The target is a bacterial YgiT-type zinc finger domain-containing protein.

Target sequence: MDHCAVCGGELEKKRVTYTKEEGGHLVAIGGVPAEVCRTCGEEYFAPEVVDELHRIIEARAWTETLEVPYARLRASAG

Starting nanobody, numbered sequentially along its chain: QVQLVESGGGLVQVGGSLRLSCVVSGSINFVKNLGWYRQAPGKRREMVADIDIVGSTNYAGSVKGRFTISRDNAKKTSYLQMNNVKPEDTGVYYCRLKSKRAYWGQGTQVTVSS

Co-folded model of the target and the binder:
């Protein structure tokens, strides 16, 4: 793929961290090959990469934990 | 360049079923998040369902349990299976490629008749 499908910008091959919320938990998979638009930041993943992400998530093949800043927006006092 | 083409719309009886398809075409050979939106006469366009690159789905409360979104990455196609349709499901259904900029299909009309 030569150009970003969204804005027409140049794509850069790099490795990114894929994140999603799954069942109330945050999941992260690092080192994921992607093409990323230099202009708008849109990320593009090949079908075989997506298959691997799906496999890791389904198998719960976690190898480590990642420390992230976290804050909870307070609900009204109960 | 991305193009989204919806098909499968038409007339359906209350309580009936209909399956919509959206083909993603152009020079794209990769997987993106996809969604379905709809617009009824006199209303704003609203989210119906979306599906991410790993197959996780979200639904509007008004369609949950009745509609199912799915995808076939080999065919670059998203499907919206509409079951037990209601009059309020009438509207134009749009396929959307979820990105920083909205990509929309032309829309396909669904009309629920009693």

All structures and binding effects here are computed estimates that only experiments could confirm.

## Round 1: S56N

Is the S56N variant predicted to bind better or worse than the starting design?

Worse, so S56 stays. This serine in the binder's CDR2 loop hydrogen-bonds to the target's K20. Asparagine is also polar, but its longer side chain may misplace the bonding group. The variant cannot be positioned reliably, so this is only an inference.

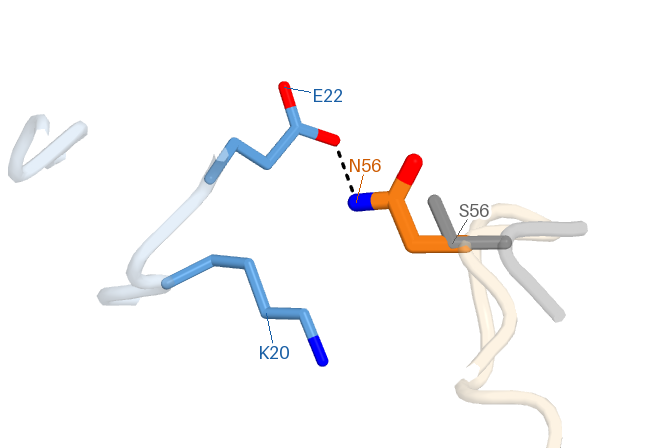
S56N beside the target's K20 and E22, with the old side chain gray, the new one orange and target residues blue. Each close-up shows one of several predicted models, with close polar atoms joined by dashes; the text goes by what most predictions agree on, which may be fewer bonds.

## Round 2: V54Y

Is V54Y a predicted upgrade?

No, a downgrade. V54 in CDR2 nestles between the target's strand residues Y18 and K20 and its helix residues L53, H54 and I57, and its backbone hydrogen-bonds to H54. The variant's binding geometry is uncertain, but a rigid, hydroxyl-tipped ring may fit poorly in so enclosed a spot. Valine stays.

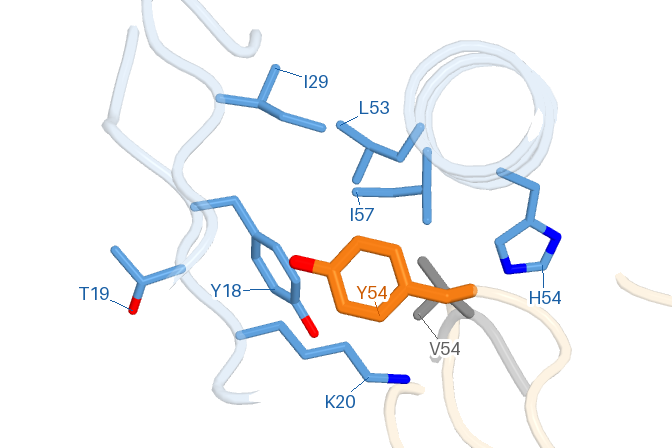
V54Y among the target's Y18, K20, L53, H54 and I57.

## Round 3: V31A

What is the computed verdict on V31A: a help, a hindrance or neither?

A hindrance, and it is dropped. V31 in CDR1 makes a backbone-to-backbone hydrogen bond with the target's F45 and rests against P47 and V50. No dependable model emerges for the variant. Alanine could still make the backbone bond, so the likelier cost is the hydrophobic packing of valine's two methyl groups.

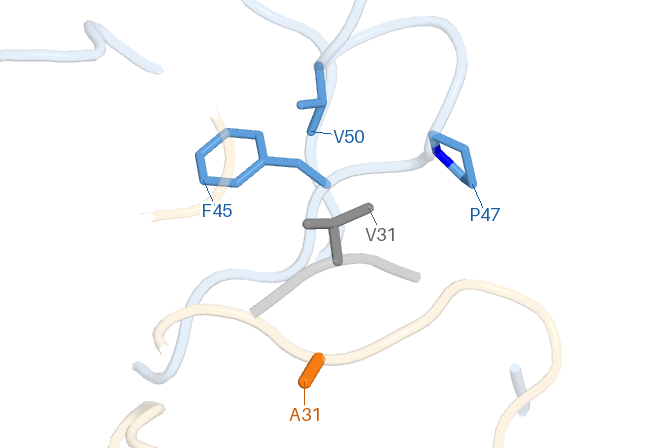
V31A, laid onto the earlier design's pose, with the target's F45, P47 and V50.

## Round 4: I53H

Is I53H expected to be positive, negative or null for affinity?

Negative, most likely, so isoleucine remains. I53 in CDR2 lies on a hydrophobic patch formed by the target's Y18, F45 and V50. Histidine's ring nitrogens need hydrogen-bond partners that such a patch may not supply, although the variant's placement is too uncertain to check this.

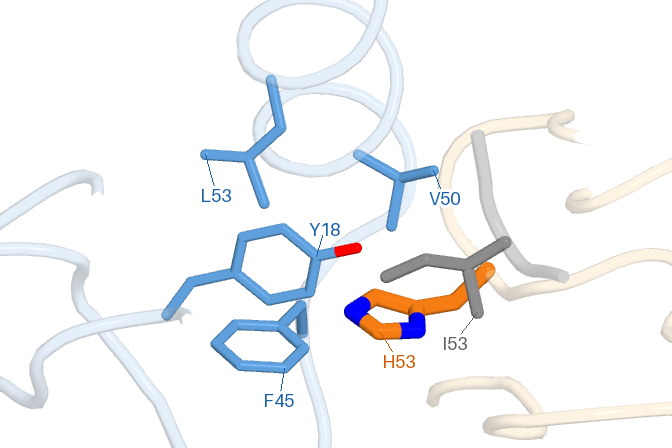
I53H against the target's Y18, F45, V50 and L53.

## Round 5: I53F, V54L and K100S

Do I53F, V54L and K100S together leave predicted affinity intact?

No, it drops, and the set is discarded. The CDR2 swaps enlarge two hydrophobic side chains facing the target's Y18 and neighboring helix. The CDR3 swap removes a lysine that hydrogen-bonds to the target's C40 backbone and lies along G41 and E42. With three changes and no trustworthy pose, no single swap can be blamed.

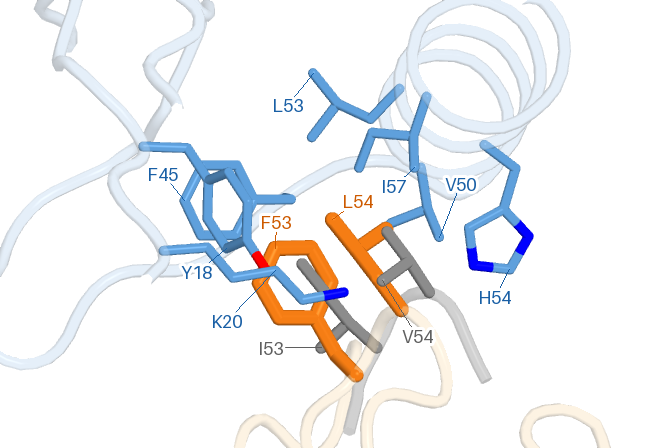
V54L and I53F near the target's Y18, F45, V50, L53 and H54.

## Round 6: S99T

Claim: the S99T variant is predicted to bind better than the best design so far. Agree or disagree?

Disagree; it is about equal, and serine stays. S99 in CDR3 only grazes the target's V6 and E42. The variant's pose is unresolved, but an extra methyl group at so marginal a contact plausibly matters little.

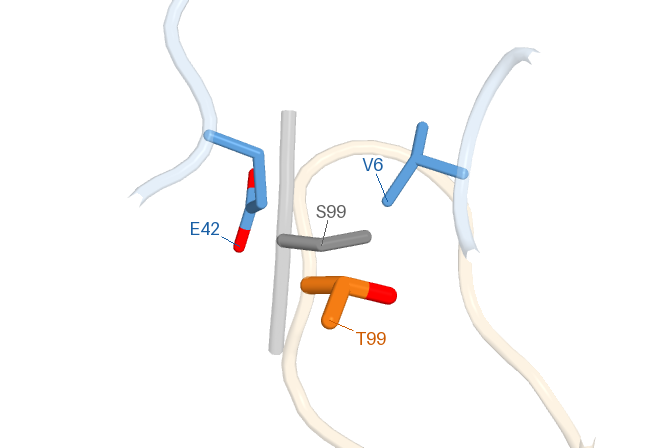
S99T near the target's V6 and E42.

## Round 7: K32G

Would the K32G variant be expected to bind better or worse than the best design so far?

Worse, so it is set aside. K32 in CDR1 forms a salt bridge with the target's E42, hydrogen-bonds to the E43 backbone and leans on Y44. Glycine offers no side chain in exchange and may loosen the loop. Without a reliable model of the variant, these possible costs cannot be separated.

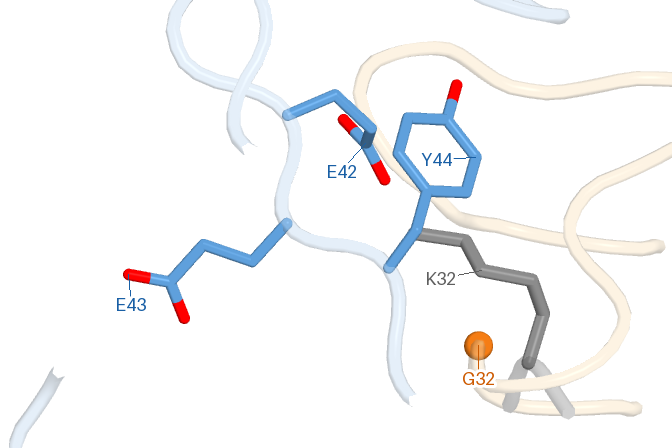
K32G, laid onto the earlier design's pose, with the target's E42, E43 and Y44.

## Round 8: K32Y, I53F and V54L

Is the combination of K32Y, I53F and V54L an upgrade in the predictions?

Yes, an upgrade, and all three carry forward. Y32 gives up lysine's salt bridge and hydrogen bond but packs against the target's A5 and Y44. F53 keeps the target's Y18, F45 and V50 and reaches L53. L54 trades the target's K20 and I57 for V50, while holding Y18, L53 and H54. The binder's F30 also picks up the target's L11.

Broader hydrophobic packing may explain the gain, though no swap earns individual credit. The salt bridge proves dispensable here, and the CDR2 pair from round 5 fares differently in different company.

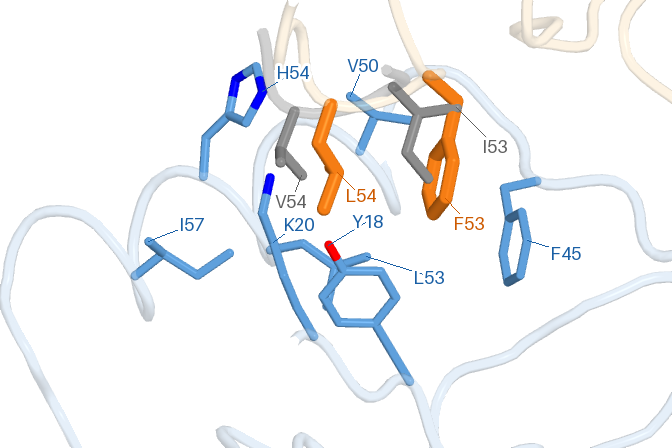
V54L and I53F with the target's Y18, K20, F45, V50, L53, H54 and I57.

## Round 9: N29W

Should N29W help predicted binding, hinder it or do neither?

It is a major hindrance, so asparagine stays. N29 in CDR1 sits against P47 in the target's helix. Tryptophan can stack well on proline, but here its bulk may crowd the loop that carries the binder's F30 and V31. The variant settles into no clear pose that could confirm this.

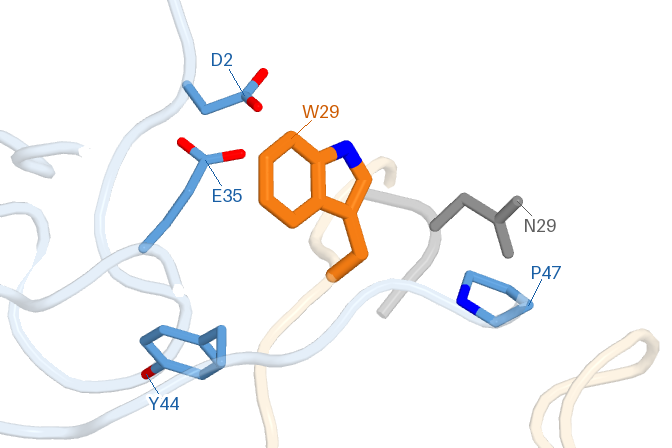
N29W, laid onto the earlier design's pose, with the target's D2, E35, Y44 and P47.

## Round 10: I28P

How does I28P rate for computed affinity: positive, negative or null?

Positive, most likely, and P28 is kept. Both isoleucine and proline at this CDR1 position touch the target's D2. Elsewhere, the binder's F53 loses the target's L53, L54 loses V50, and S56 loses its hydrogen bond to K20. The contacts therefore do not explain the gain. Proline may stiffen CDR1 in a useful shape.

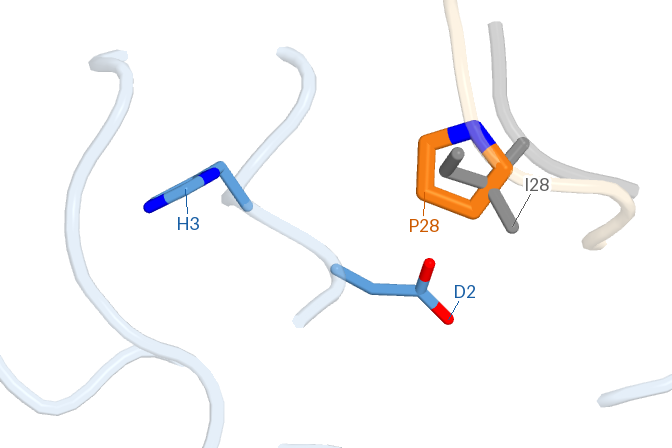
I28P beside the target's D2 and H3.

## Round 11: V31Y

Does V31Y preserve the binder's modelled affinity?

No, it falls sharply, and valine stays. The variant has no credible pose, but tyrosine probably overfills the space beside the target's P47 and V50, which could disrupt the backbone bond to F45. Together with V31A, this suggests a site with a narrow tolerance for size.

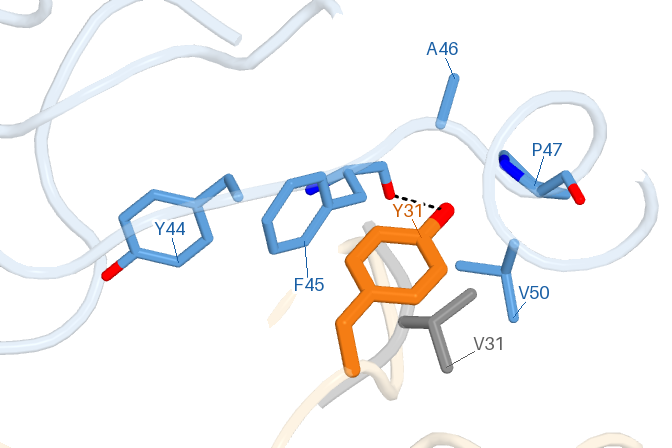
V31Y among the target's Y44, F45, A46, P47 and V50.

## Round 12: V31E, F53M and K100R

Claim: V31E, F53M and K100R together improve predicted binding. Agree or disagree?

Disagree; it is far worse, and none is retained. Glutamate puts a charge where valine meets the target's P47 and V50. Methionine removes the ring lying on the target's Y18 and F45. Arginine replaces a lysine that now hydrogen-bonds with the target's G41 and E42. Burying a charge is a plausible culprit, but the swaps come together and the complex cannot be modelled with confidence.

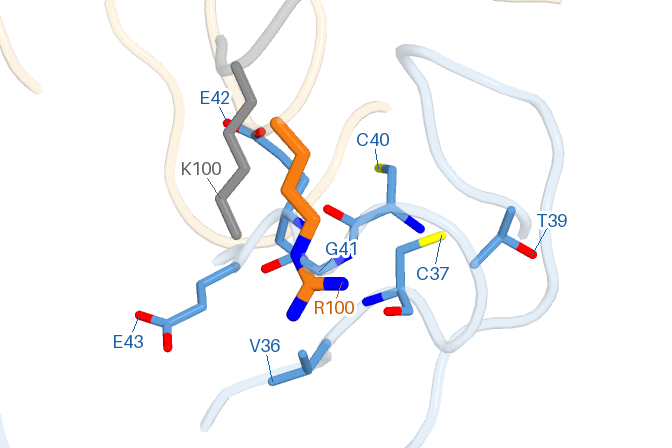
K100R, laid onto the earlier design's pose, near the target's C40, G41, E42 and E43.

## Round 13: K100S

Is the K100S variant predicted to bind better or worse than the best design so far?

Better, and it carries forward. Lysine's hydrogen bonds with the target's G41 and E42 disappear, and serine instead sits against V6. The target's A5 changes partners, leaving the binder's V2 and Y32 for Y103. A small side chain may let CDR3 settle closer to this target loop. The swap also belongs to round 5's losing set, which shows how little a combined result says about one member.

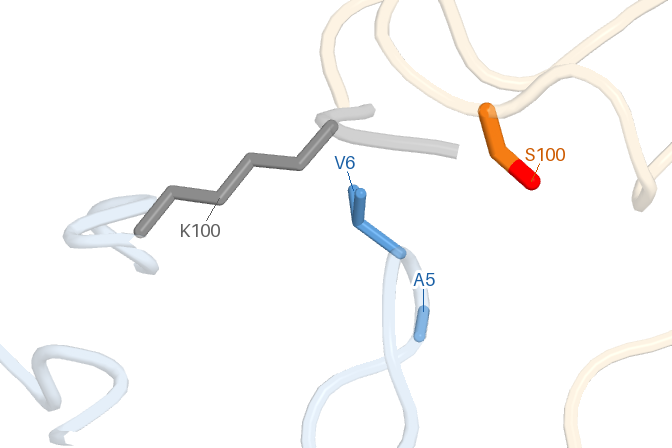
K100S with the target's A5 and V6, the old binder laid onto the new pose.

## Round 14: L97I

Does L97I count as a computed upgrade?

Yes, and I97 is adopted. Leucine at this CDR3 position only brushes the target's A5, whereas isoleucine packs against it. The binder's S99 also comes to rest on the target's V6, although L54 loses its backbone hydrogen bond to H54. Branching nearer the backbone seems to put hydrophobic bulk where the small A5 can reach it.

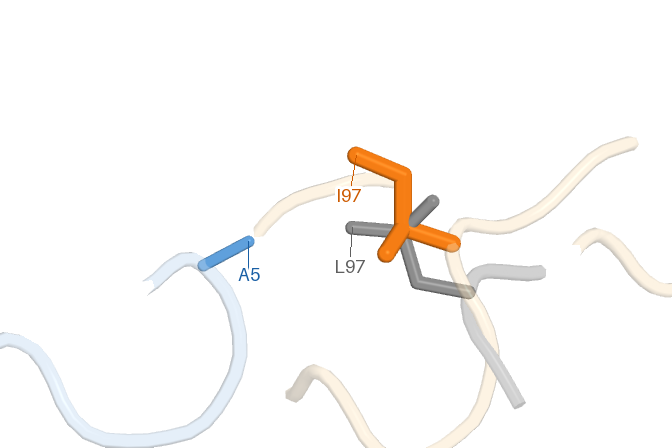
L97I next to the target's A5.

## Round 15: F53Y

What do the predictions make of F53Y: a help, a hindrance or neither?

A severe hindrance, so phenylalanine stays. Tyrosine still contacts the target's Y18 and F45, but the whole binder shifts. Its S56 meets the target's K20, while P28, F30 and I97 lose their contacts with D2, L11 and A5, respectively. The added hydroxyl probably cannot be accommodated in the hydrophobic patch, echoing the result with polar histidine.

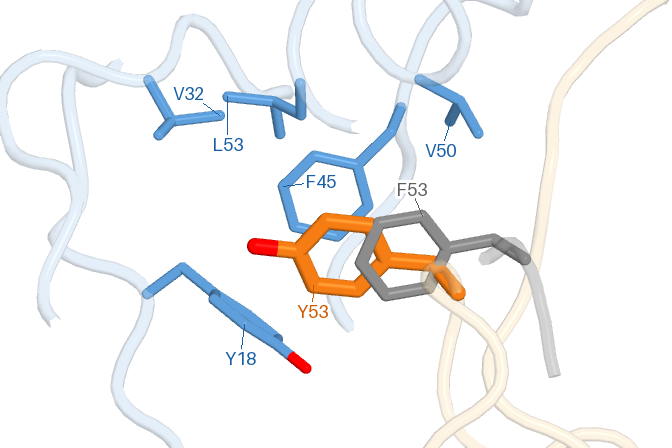
F53Y among the target's Y18, V32, F45, V50 and L53.

## Round 16: S100R

Is S100R positive, negative or null for predicted affinity?

Negative, most likely, and serine remains. S100 by now only skims the target's A5 and V6, and arginine finds no lasting partner. The binder's L54 regains its backbone bond to H54, but I97 and Y103 both lose the target's A5. As with lysine, a long, charged side chain may keep CDR3 from seating closely.

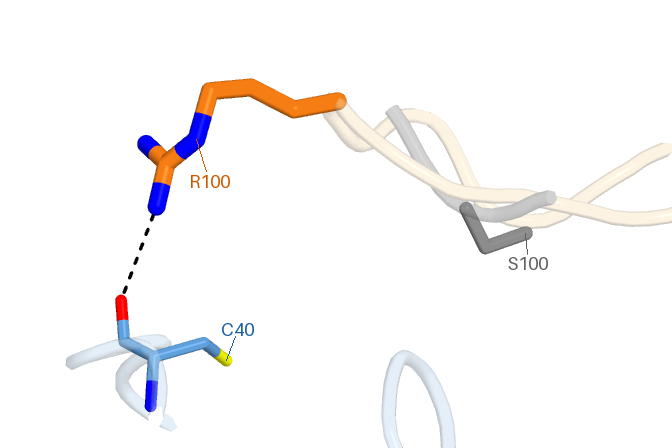
S100R near the target's C40, the old binder laid onto the new pose.

## Round 17: K98R

Does K98R leave the expected affinity intact?

Yes, it is essentially unchanged, and lysine stays. Either side chain at this CDR3 position makes only glancing contact with the target's V6. The swap keeps the positive charge at the fringe of the interface, which probably explains the indifference.

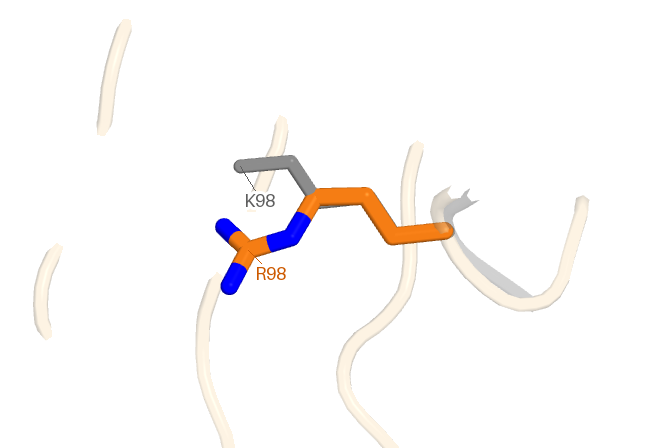
K98R, with no target residue close enough to be drawn.

## Round 18: S99N

Claim: S99N makes a better binder in the model. Agree or disagree?

Disagree; the two are about equal, so S99 is retained. Asparagine lies against the target's V6 just as serine does. Along with the earlier threonine, this suggests that the position tolerates several small polar side chains.

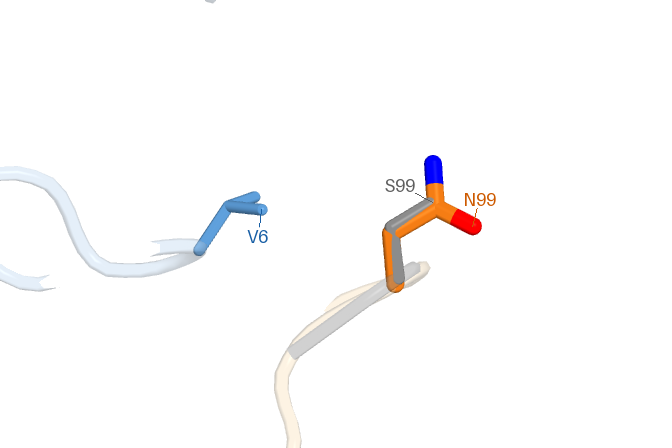
S99N against the target's V6.

## Round 19: F30R, N33H and Y103M

Would a variant with F30R, N33H and Y103M be predicted to bind better or worse than the best design so far?

Far worse, and it is rejected. F30 in CDR1 spans the target's L11, E35, Y44 and F45. Arginine keeps Y44 and adds a salt bridge to E35 and a hydrogen bond to the H3 backbone, but gives up L11 and F45. The binder's H33 loses asparagine's faint touch on the target's E42, and M103 only grazes the A5 that tyrosine packs against.

New contacts from the binder's Y32 and R101 to the target's A5 and C7 do not rescue the design. Lost aromatic packing may outweigh the polar gains, though the swaps cannot be judged separately.

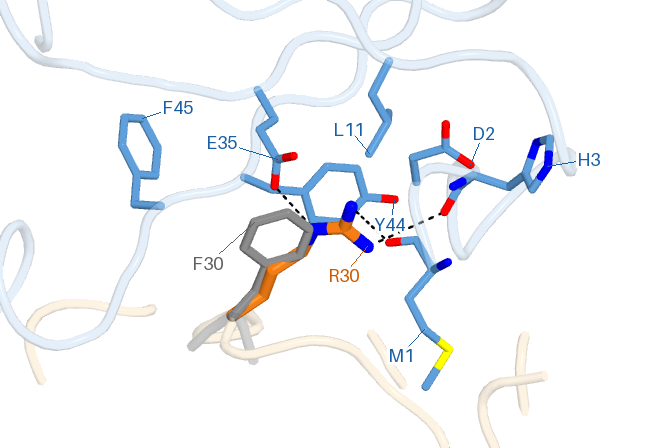
F30R with the target's H3, L11, E35, Y44 and F45.

## The resulting design

The best design overall comes from round 14 and carries I28P, K32Y, I53F, V54L, L97I and K100S. It is predicted to bind far better than the starting nanobody, and its interface is modelled with confidence.

Final sequence: QVQLVESGGGLVQVGGSLRLSCVVSGSPNFVYNLGWYRQAPGKRREMVADIDFLGSTNYAGSVKGRFTISRDNAKKTSYLQMNNVKPEDTGVYYCRIKSSRAYWGQGTQVTVSS

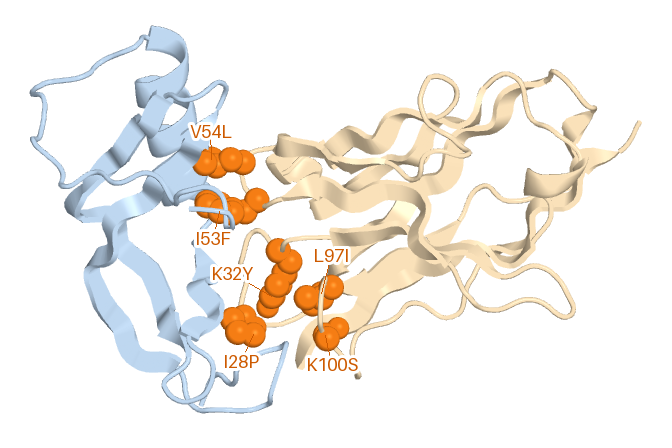
The whole final complex, with the target pale blue, the binder pale orange and side chains that differ from the start as orange spheres.

## What this target wants

The predictions favor a closely fitted, largely hydrophobic interface. In CDR1, the binder's V31 bonds to the target's F45 backbone and fits against P47 and V50, where both alanine and tyrosine do worse. The aromatic F30 and Y32 meet the target's Y44, with F30 also covering L11 and F45, though neither is tested alone. Proline is favored at binder position 28, and asparagine over tryptophan at 29.

In CDR2, the models favor a nonpolar side chain at 53, ending with phenylalanine on the target's Y18 and F45. Position 54 suits a medium aliphatic residue such as leucine against the target's Y18, L53 and H54, and serine is preferred to asparagine at 56.

In CDR3, they favor isoleucine at 97 and a small serine at 100, with I97 and Y103 on the target's A5 and S99 on V6. Positions 98 and 99 tolerate the conservative swaps tried.

The predictions argue against bulky rings at binder positions 29, 31 and 54, polar rings at 53, glycine at 32 and long basic side chains at 100. They also caution against chasing salt bridges and hydrogen bonds at the expense of packing, since the design improves while shedding several of them.